Side-chain replacements in a minibinder against a nuclear transport factor 2 family protein

The target was a nuclear transport factor 2 family protein from Pseudomonadota.

Target sequence: MTREDYENYLRLFNAKDYDAVFNHFTDDCEVVFAGYCFQGKDTIRKFYDFFHAHTKETITLQRFVAGDDTVALEAIVRLEGLKTITPEMMAAMGMPRLAAMPEGGLFEMQQFIHYHLENGKFKRAMCAIFEPGTEVISSLP

Starting binder sequence: SYRRVMESYSEEELDELEKIYMKGDFDELMKIFKRRVPDASEQELKNLVYGLGLYLKERARRR

This is the structural model for those sequences.
């Protein structure tokens, strides 16, 4: 998979073209995010339907590395609250620990995203939120 | 950064914030945050609500 191939995929994801998005995934795929493992296209699609009905999510690629069966990248993920998601709504979806989002909220985060490929398709996607160091330590006592 | 703001609260204050958060009273949360960060815009206050959710998840793992 090239950087250009992945950027084409991201255009589909950012456009929320889920039929095209899931053509890039294996039937037994997993997405791991925020301590939850979403197994299978149907489960992942239901999560995206809920989450993206309330939140505009945009992924912007920063760094990209690919091997034979692995993609590793750095990205900026931007979340815009379109409609409020409450902790009660998250709990009802079975994800009580996923952070709630108020309407009009705007949060931008760095993520490291790692993919395992099988026959050129995403078998597993793993997302880690990276906390950038804002306090500089240039010496120690 | 939301982490610095959350770290400025005591454990007792965080317990109270969690109760308000779990009730979904985001307007009350924003009022409390405005007192701690008086220069925060409405947008920044909304971002702190989301940040509190992230912080409370992490806090629960440590307990």
């Amino acid at each position: 998979m090239t950087r250009e191939d992945y950027e084409n995929y991201l255009r589909l994801f950012n456009a929320k073209d889920y039929d095209a998005v899931f053509n890039h995934f294996t039937d037994d795929c997993e997405v791991v995010f925020a301590g939850y493992c979403f197994q299978g296209k149907d489960t992942i699609r239901k999560f995206y339907d809920f989450f993206h009905a309330h939140t505009k999510e945009t992924i912007t690629l920063q760094r990209f590395v690919a091997g034979d069966d692995t993609v590793a990248l750095e990205a900026i993920v931007r979340l815009e609250g379109l409609k409020t998601i409450t902790p009660e709504m998250m709990a009802a979806m079975g994800m009580p620990r996923l952070a709630a989002m108020p309407e009009g909220g705007l949060f931008e985060m760095q993520q490291f995203i790692h993919y395992h490929l099988e026959n050129g398709k995403f078998k597993r996607a793993m997302c880690a939120i990276f906390e950038p160091g804002t306090e500089v330590i240039s010496s120690l006592p | 950064s939301y982490r610095r703001v959350m770290e400025s609260y005591s454990e007792e204050e965080l317990d109270e914030l969690e109760k308000i958060y779990m009730k979904g009273d985001f307007d009350e949360l924003m009022k409390i945050f405005k007192r701690r960060v008086p220069d925060a815009s409405e947008q920044e206050l909304k971002n702190l609500v989301y940040g509190l959710g992230l912080y409370l998840k992490e806090r629960a793992r440590r307990r």

The structures and binding effects described here, however plausible, were computed rather than measured.

When G to F at position 51 and K to E at position 57 were introduced into the binder's fourth helix, predicted binding improved. F51 reached target F107, which the glycine had not steadily touched. E57 stayed against target R97 but gave up the lysine's contact and backbone hydrogen bond with target A34. Added aromatic packing or the removal of a positive charge beside an arginine may have helped. This mutant became the parent sequence.

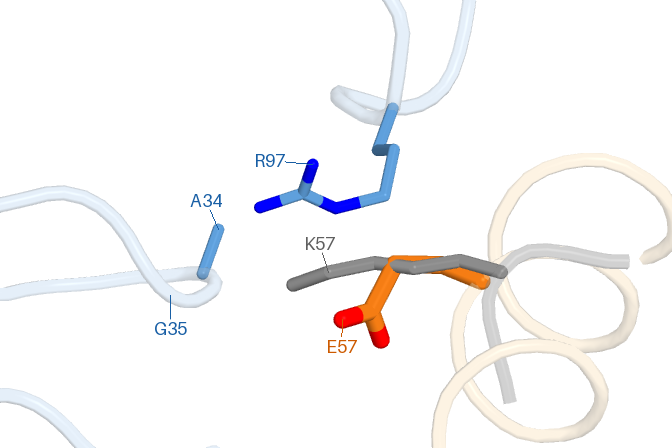
K to E at position 57 near target A34, G35 and R97, with the old side chain gray, the new one orange and target residues blue. Only one of the repeated predictions is pictured each time, with dashes for its possible hydrogen bonds; a bond that most other predictions lack is treated as absent in the text.

In comparison to the parent sequence, the mutant carrying L to M at position 54 showed essentially no change in predicted affinity. The leucine had rested on target A99, whereas the methionine lay against target F107. One hydrophobic contact apparently substituted for another, and the leucine was retained.

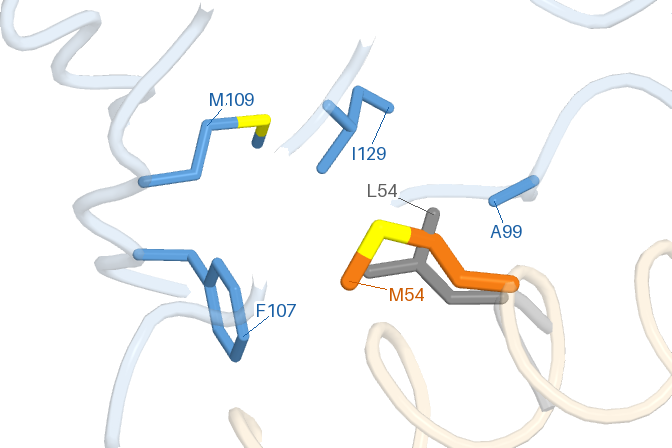
L to M at position 54, with target A99, F107, M109 and I129.

The mutant with Y to V at both positions 2 and 21 was predicted to bind far less tightly than the parent sequence. No reliable complex emerged. Y2 had touched target F107, while Y21 had covered target P87 and A100 and hydrogen-bonded to the A100 backbone. Valine offers neither a tyrosine's reach nor its hydroxyl.

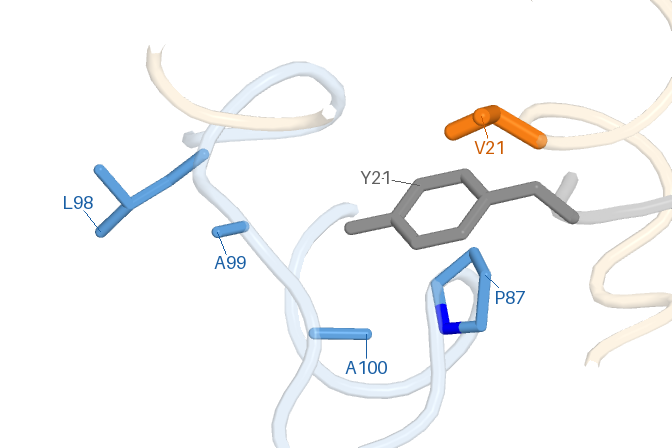
Y to V at position 21, with target P87, L98, A99 and A100.

With R to N at position 3 and Y to A at position 50, predicted binding weakened. The first replacement removed a salt bridge to target E131. The second left a methyl group that touched target M101, P102 and F107 but missed L79, A99 and M109, which the tyrosine had reached. Either loss could have contributed.

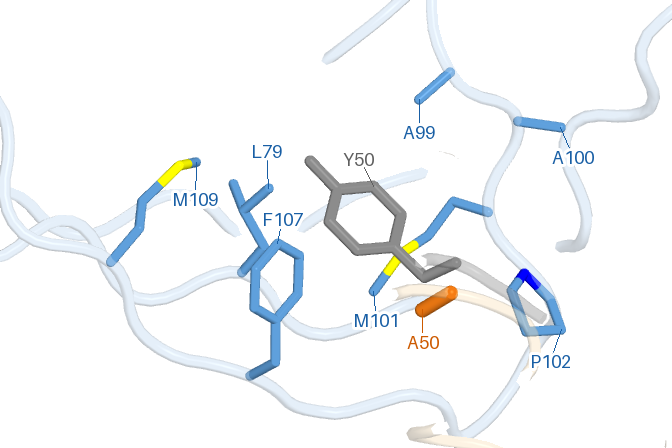
Y to A at position 50, with target L79, A99, M101, P102, F107 and M109.

Relative to the parent sequence, F to W at position 26 together with L to F at position 54 brought a large loss of predicted affinity. W26, in the third helix, kept target T84, P87 and P102 and added A100. F54 kept target A99 and added I129. The contacts, which had broadened, did not explain the result.

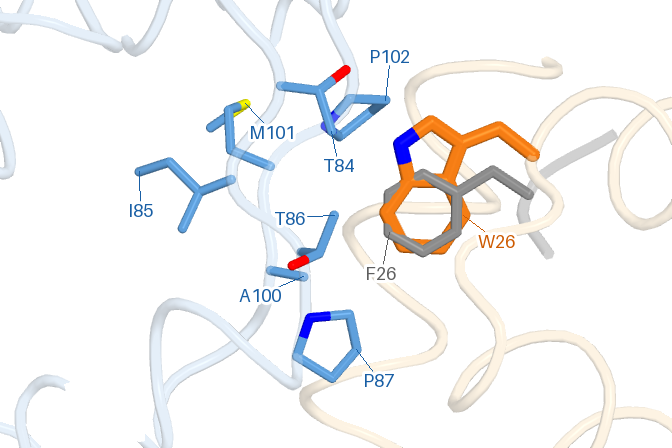
F to W at position 26, with target T84, P87, A100 and P102.

The mutant with N to L at position 47 was expected to bind less tightly than the parent sequence. Leucine still touched target F107 but could not reproduce the asparagine's hydrogen bond to the backbone of target L106. Binder Q43 also lost its bond to the backbone of target G104. This exposed stretch of main chain appeared to favor a polar partner.

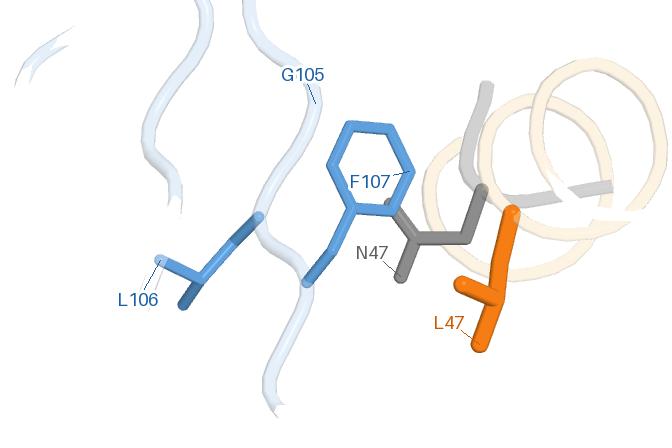
N to L at position 47, with target G105, L106 and F107.

When V to F at position 49 and L to V at position 54 were introduced, modelled binding fell sharply. F49 extended beyond target P102 to P87 and A100, and binder Y21 lost its packing against A100. V54 only grazed target A99 and I129. The new ring may have crowded Y21, while the shorter valine left its own site loosely filled.

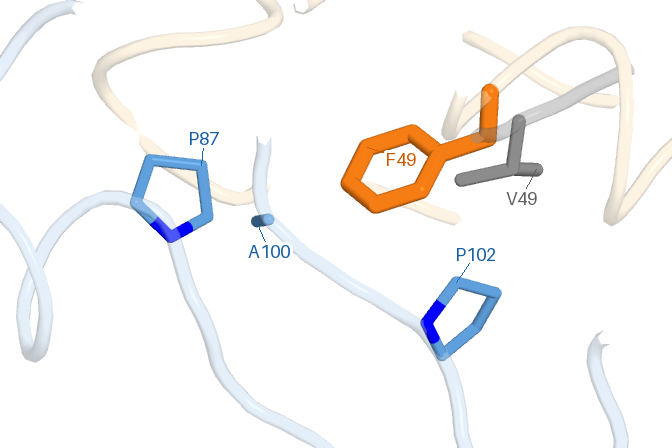
V to F at position 49, with target P87, A100 and P102.

Compared with the parent sequence, the mutant carrying Y to T at position 21 and K to A at position 46 showed a large drop in predicted affinity. Its placement on the target was uncertain. Threonine has a hydroxyl but is probably too short to reach the target A100 backbone as tyrosine had, and alanine removed the long side chain that had lain against target G104.

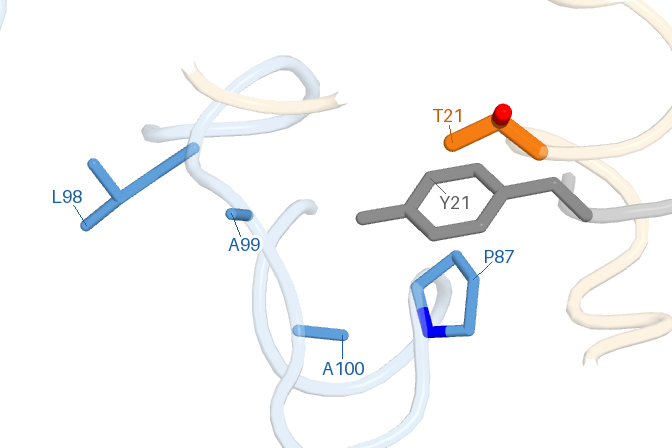
Y to T at position 21, with target P87, L98, A99 and A100.

The mutant with Y to I at position 50 and L to W at position 54 was predicted to bind about as tightly as the parent sequence, and was not kept. I50 held target M101 and F107 and shifted toward P102, G105 and L106, leaving L79, A99 and M109. W54 spread across target A34, L98, A99, F107 and I129. Its broad ring may have compensated for the smaller residue one helical turn away.

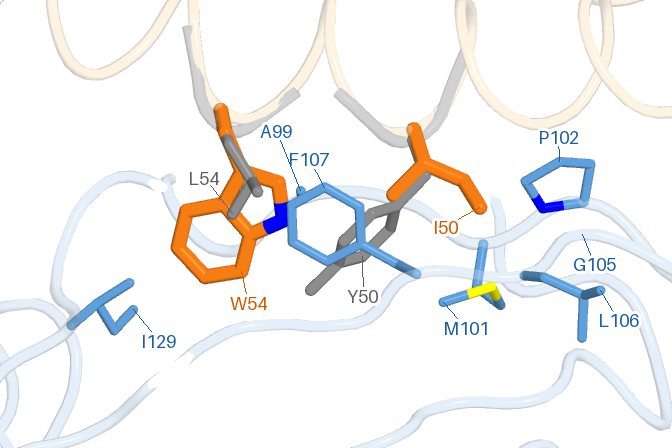
Y to I at position 50 and L to W at position 54, with target A99, M101, P102, F107 and I129.

Introducing Q to F at position 43 and L to Q at position 54 weakened predicted binding. F43 lay against target L106 but lacked the glutamine's hydrogen bond to the target G104 backbone. Q54 merely brushed target A99, F107, M109 and I129, a nonpolar patch with little to offer an amide.

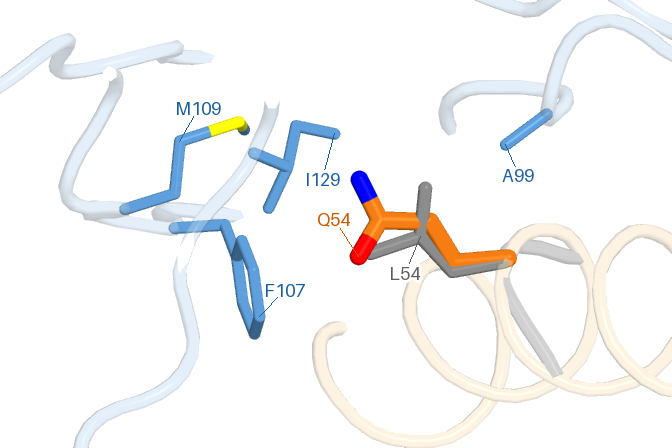
L to Q at position 54, with target A99, F107, M109 and I129.

In comparison to the parent sequence, the mutant carrying K to I at position 46 showed a gain in predicted affinity. The lysine had lain against target G104, whereas isoleucine settled on the ring of target P102. Binder Y50 also moved its packing from target A99 to P102, and binder Q43 gained contact with target L106. A compact, branched hydrophobe apparently suited the proline surface. This mutant became the parent sequence.

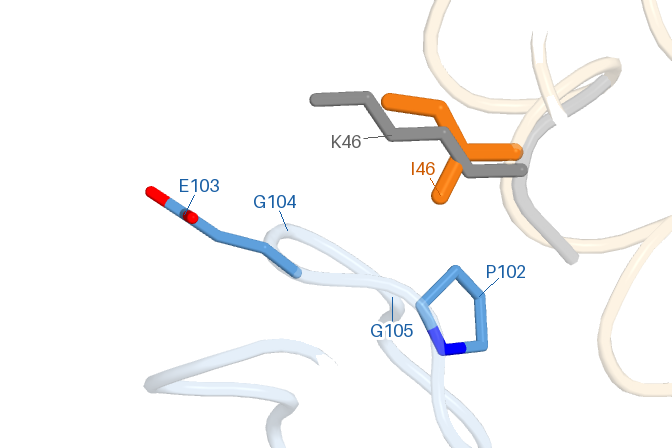
K to I at position 46, with target P102, E103, G104 and G105.

The mutant with Y to F at both positions 21 and 50 was expected to bind far less tightly than the parent sequence. Both rings kept most of their packing, but F21 could not hydrogen-bond to the target A100 backbone, and binder E57 lost a bond to the target A99 backbone. Since no side-chain hydrogen bond had been seen for Y50, the hydroxyl of Y21 was the likelier loss, although it was not tested alone.

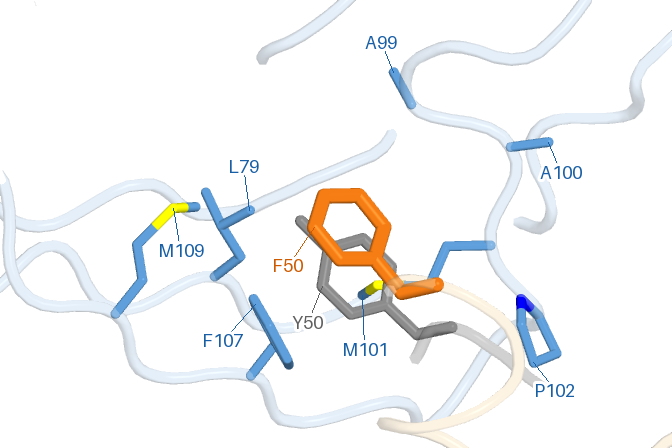
Y to F at position 50, with target L79, A99, M101, P102, F107 and M109.

When I to L at position 46 and G to L at position 53 were introduced, predicted binding was greatly weakened. The binder found no dependable position. I46 had rested on target P102, and G53 had just skimmed target A99. A leucine may not have fitted in the glycine's place, though the altered branching at 46 could also have mattered.

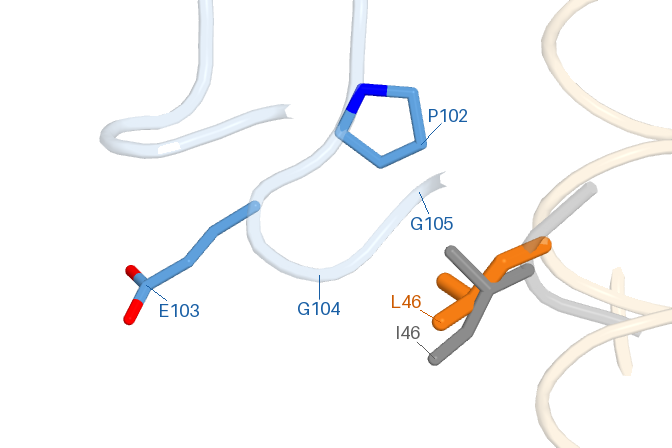
I to L at position 46, with target P102, E103, G104 and G105.

Against the parent sequence, the mutant carrying Y to W at position 21 and L to F at position 54 showed a large loss of predicted affinity. No trustworthy complex was available to explain it. Tryptophan's bulk and differently placed donor may have spoiled the fit at target P87 and A100, but F54, replacing the leucine on target A99, had also appeared in an earlier, much weaker prediction.

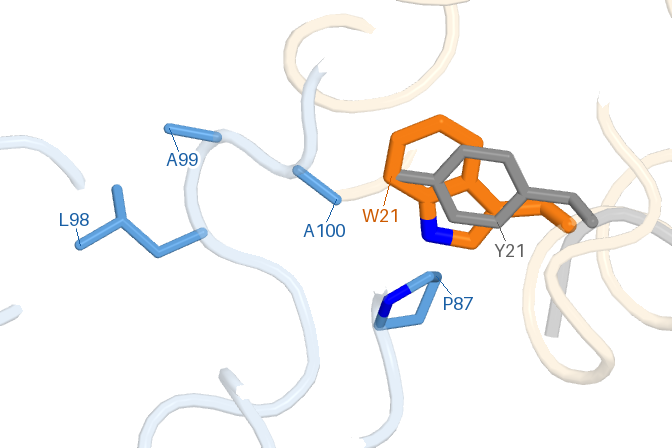
Y to W at position 21, with target P87, L98, A99 and A100.

The mutant with Q to R at position 43 and N to H at position 47 was predicted to bind far less tightly than the parent sequence. The hydrogen bonds to the backbone of target G104 and L106 both disappeared. R43 scarcely reached L106, and H47 lay against target F107, with which binder Y2 and F51 lost contact. Polarity alone seemed insufficient without the amides' geometry.

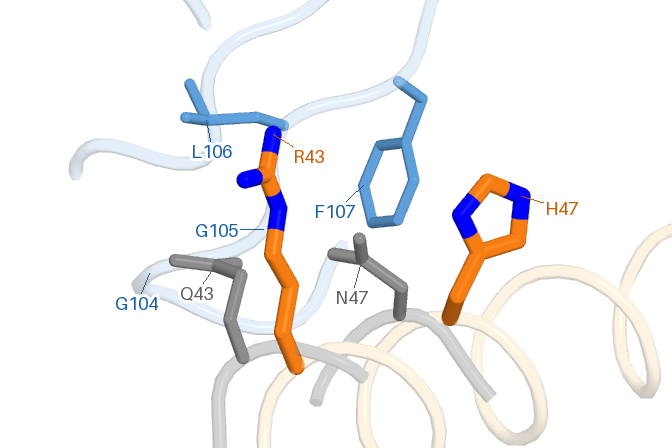
Q to R at position 43 and N to H at position 47, with target G104, G105, L106 and F107.

With F to V at position 51 and E to Q at position 58, predicted binding was essentially unchanged, and the parent sequence stood. Valine still touched target F107, and Q58 removed a negative charge near target E131. Either both replacements mattered little or their effects cancelled.

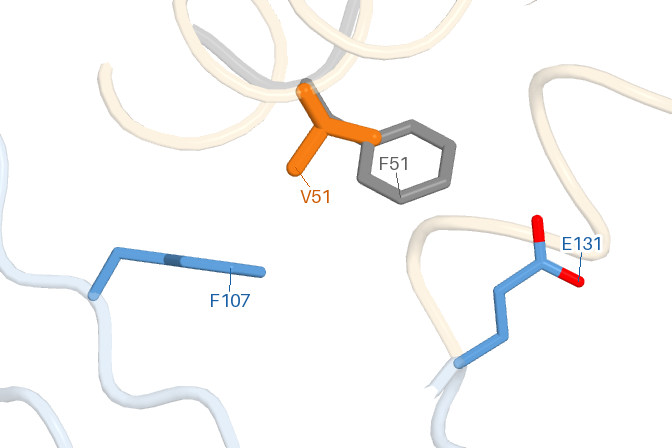
F to V at position 51, with target F107 and E131.

In comparison to the parent sequence, the mutant carrying F to S at position 51 and E to N at position 57 gained predicted affinity. S51 hardly touched target F107. E57 had contacted target L98 and bonded to the A99 backbone, whereas N57 lay against target A34 and R97 and bonded to the backbone of each. Binder R61 also reached A34. An amide, able to donate and accept hydrogen bonds, plausibly bridged these loops, and a ring at 51 appeared dispensable. Both replacements entered the parent sequence.

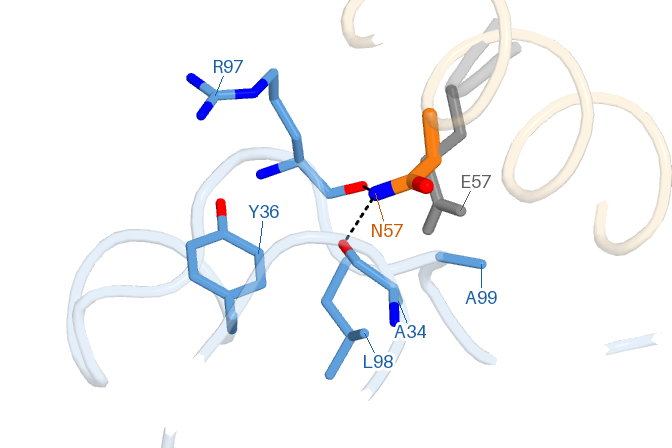
E to N at position 57, with target A34, Y36, R97, L98 and A99.

The mutant with G to L at position 24 and Y to I at position 50 was expected to bind far less tightly than the parent sequence. Its binding mode was unresolved. G24 had sat in a binder loop at the edge of target P87, where leucine might strain the turn. I50 removed the ring spanning target L79 and M109, this time without a tryptophan at 54 to compensate.

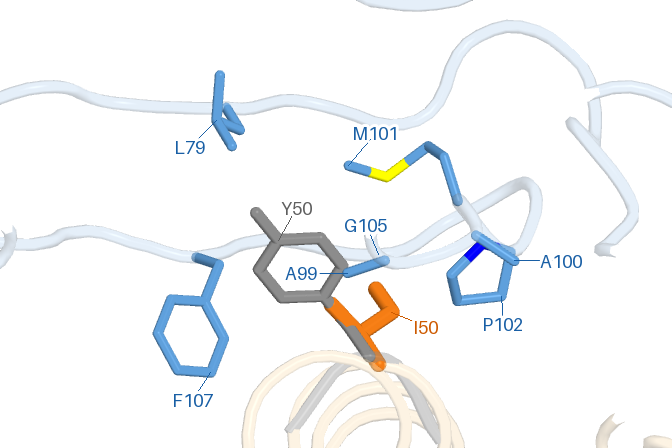
Y to I at position 50, overlaid on the parent sequence's pose, with target L79, A99, M101, P102 and F107.

When M to K at position 22 and F to L at position 26 were introduced, predicted binding weakened. K22 made only glancing contact with target P87, where methionine had packed. L26 kept target P102 but lost T84 and P87, and binder Y21 lost its packing against target A100. The nonpolar cover over P87 appeared to have thinned.

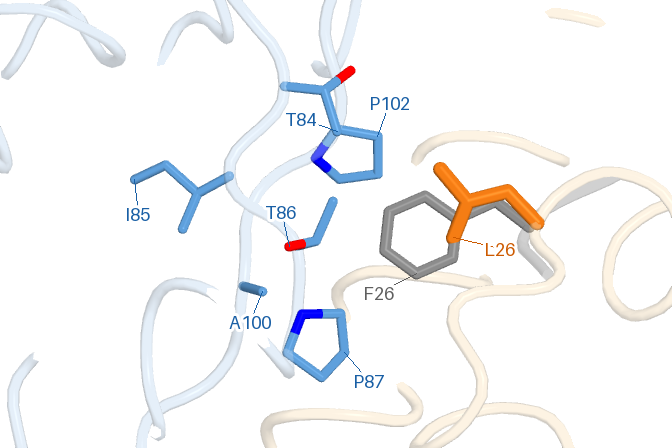
F to L at position 26, with target T84, P87, A100 and P102.

The best design carried K to I at position 46, G to S at position 51 and K to N at position 57. Its interface was modelled with confidence, and it was predicted to bind far better than the starting binder.

Final binder sequence: SYRRVMESYSEEELDELEKIYMKGDFDELMKIFKRRVPDASEQELINLVYSLGLYLNERARRR

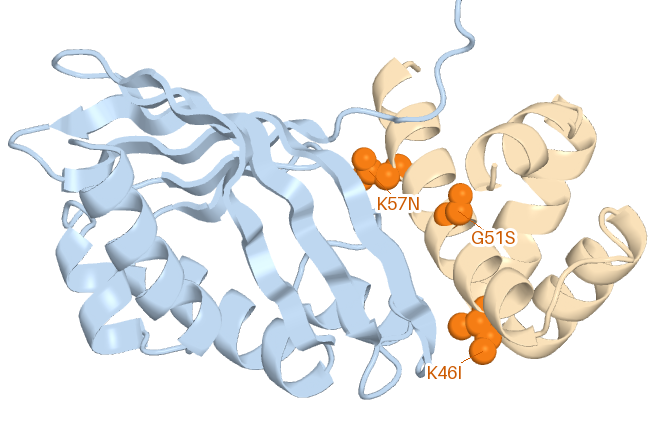
The final complex, with the target pale blue, the binder pale orange and side chains that differ from the start as orange spheres.

The predictions favored nonpolar packing combined with well-placed hydrogen bonds to the target backbone, although most replacements were tested only in pairs. Binder Y21, M22 and F26 covered target P87, and every mutant lacking Y21, with its bond to target A100, fared far worse. Isoleucine at 46 and valine at 49 suited target P102. Tyrosine at 50 spanned target L79, M101, F107 and M109, with leucine or methionine at 54 alongside. The amides of Q43, N47 and N57 engaged the backbone of target G104, L106, and A34 and R97, respectively. At the edge, binder R3 and R4 paired with target E131 and E135, while position 51 tolerated large and small side chains.

The predictions argued against replacing Y21 or the amides at 43 and 47, shrinking Y50 without compensation, or thinning the cover over target P87. More tentatively, they disfavored added bulk at binder positions 24, 26, 49 and 53, and phenylalanine, valine or glutamine at 54. Additional contacts alone did not ensure better predicted binding.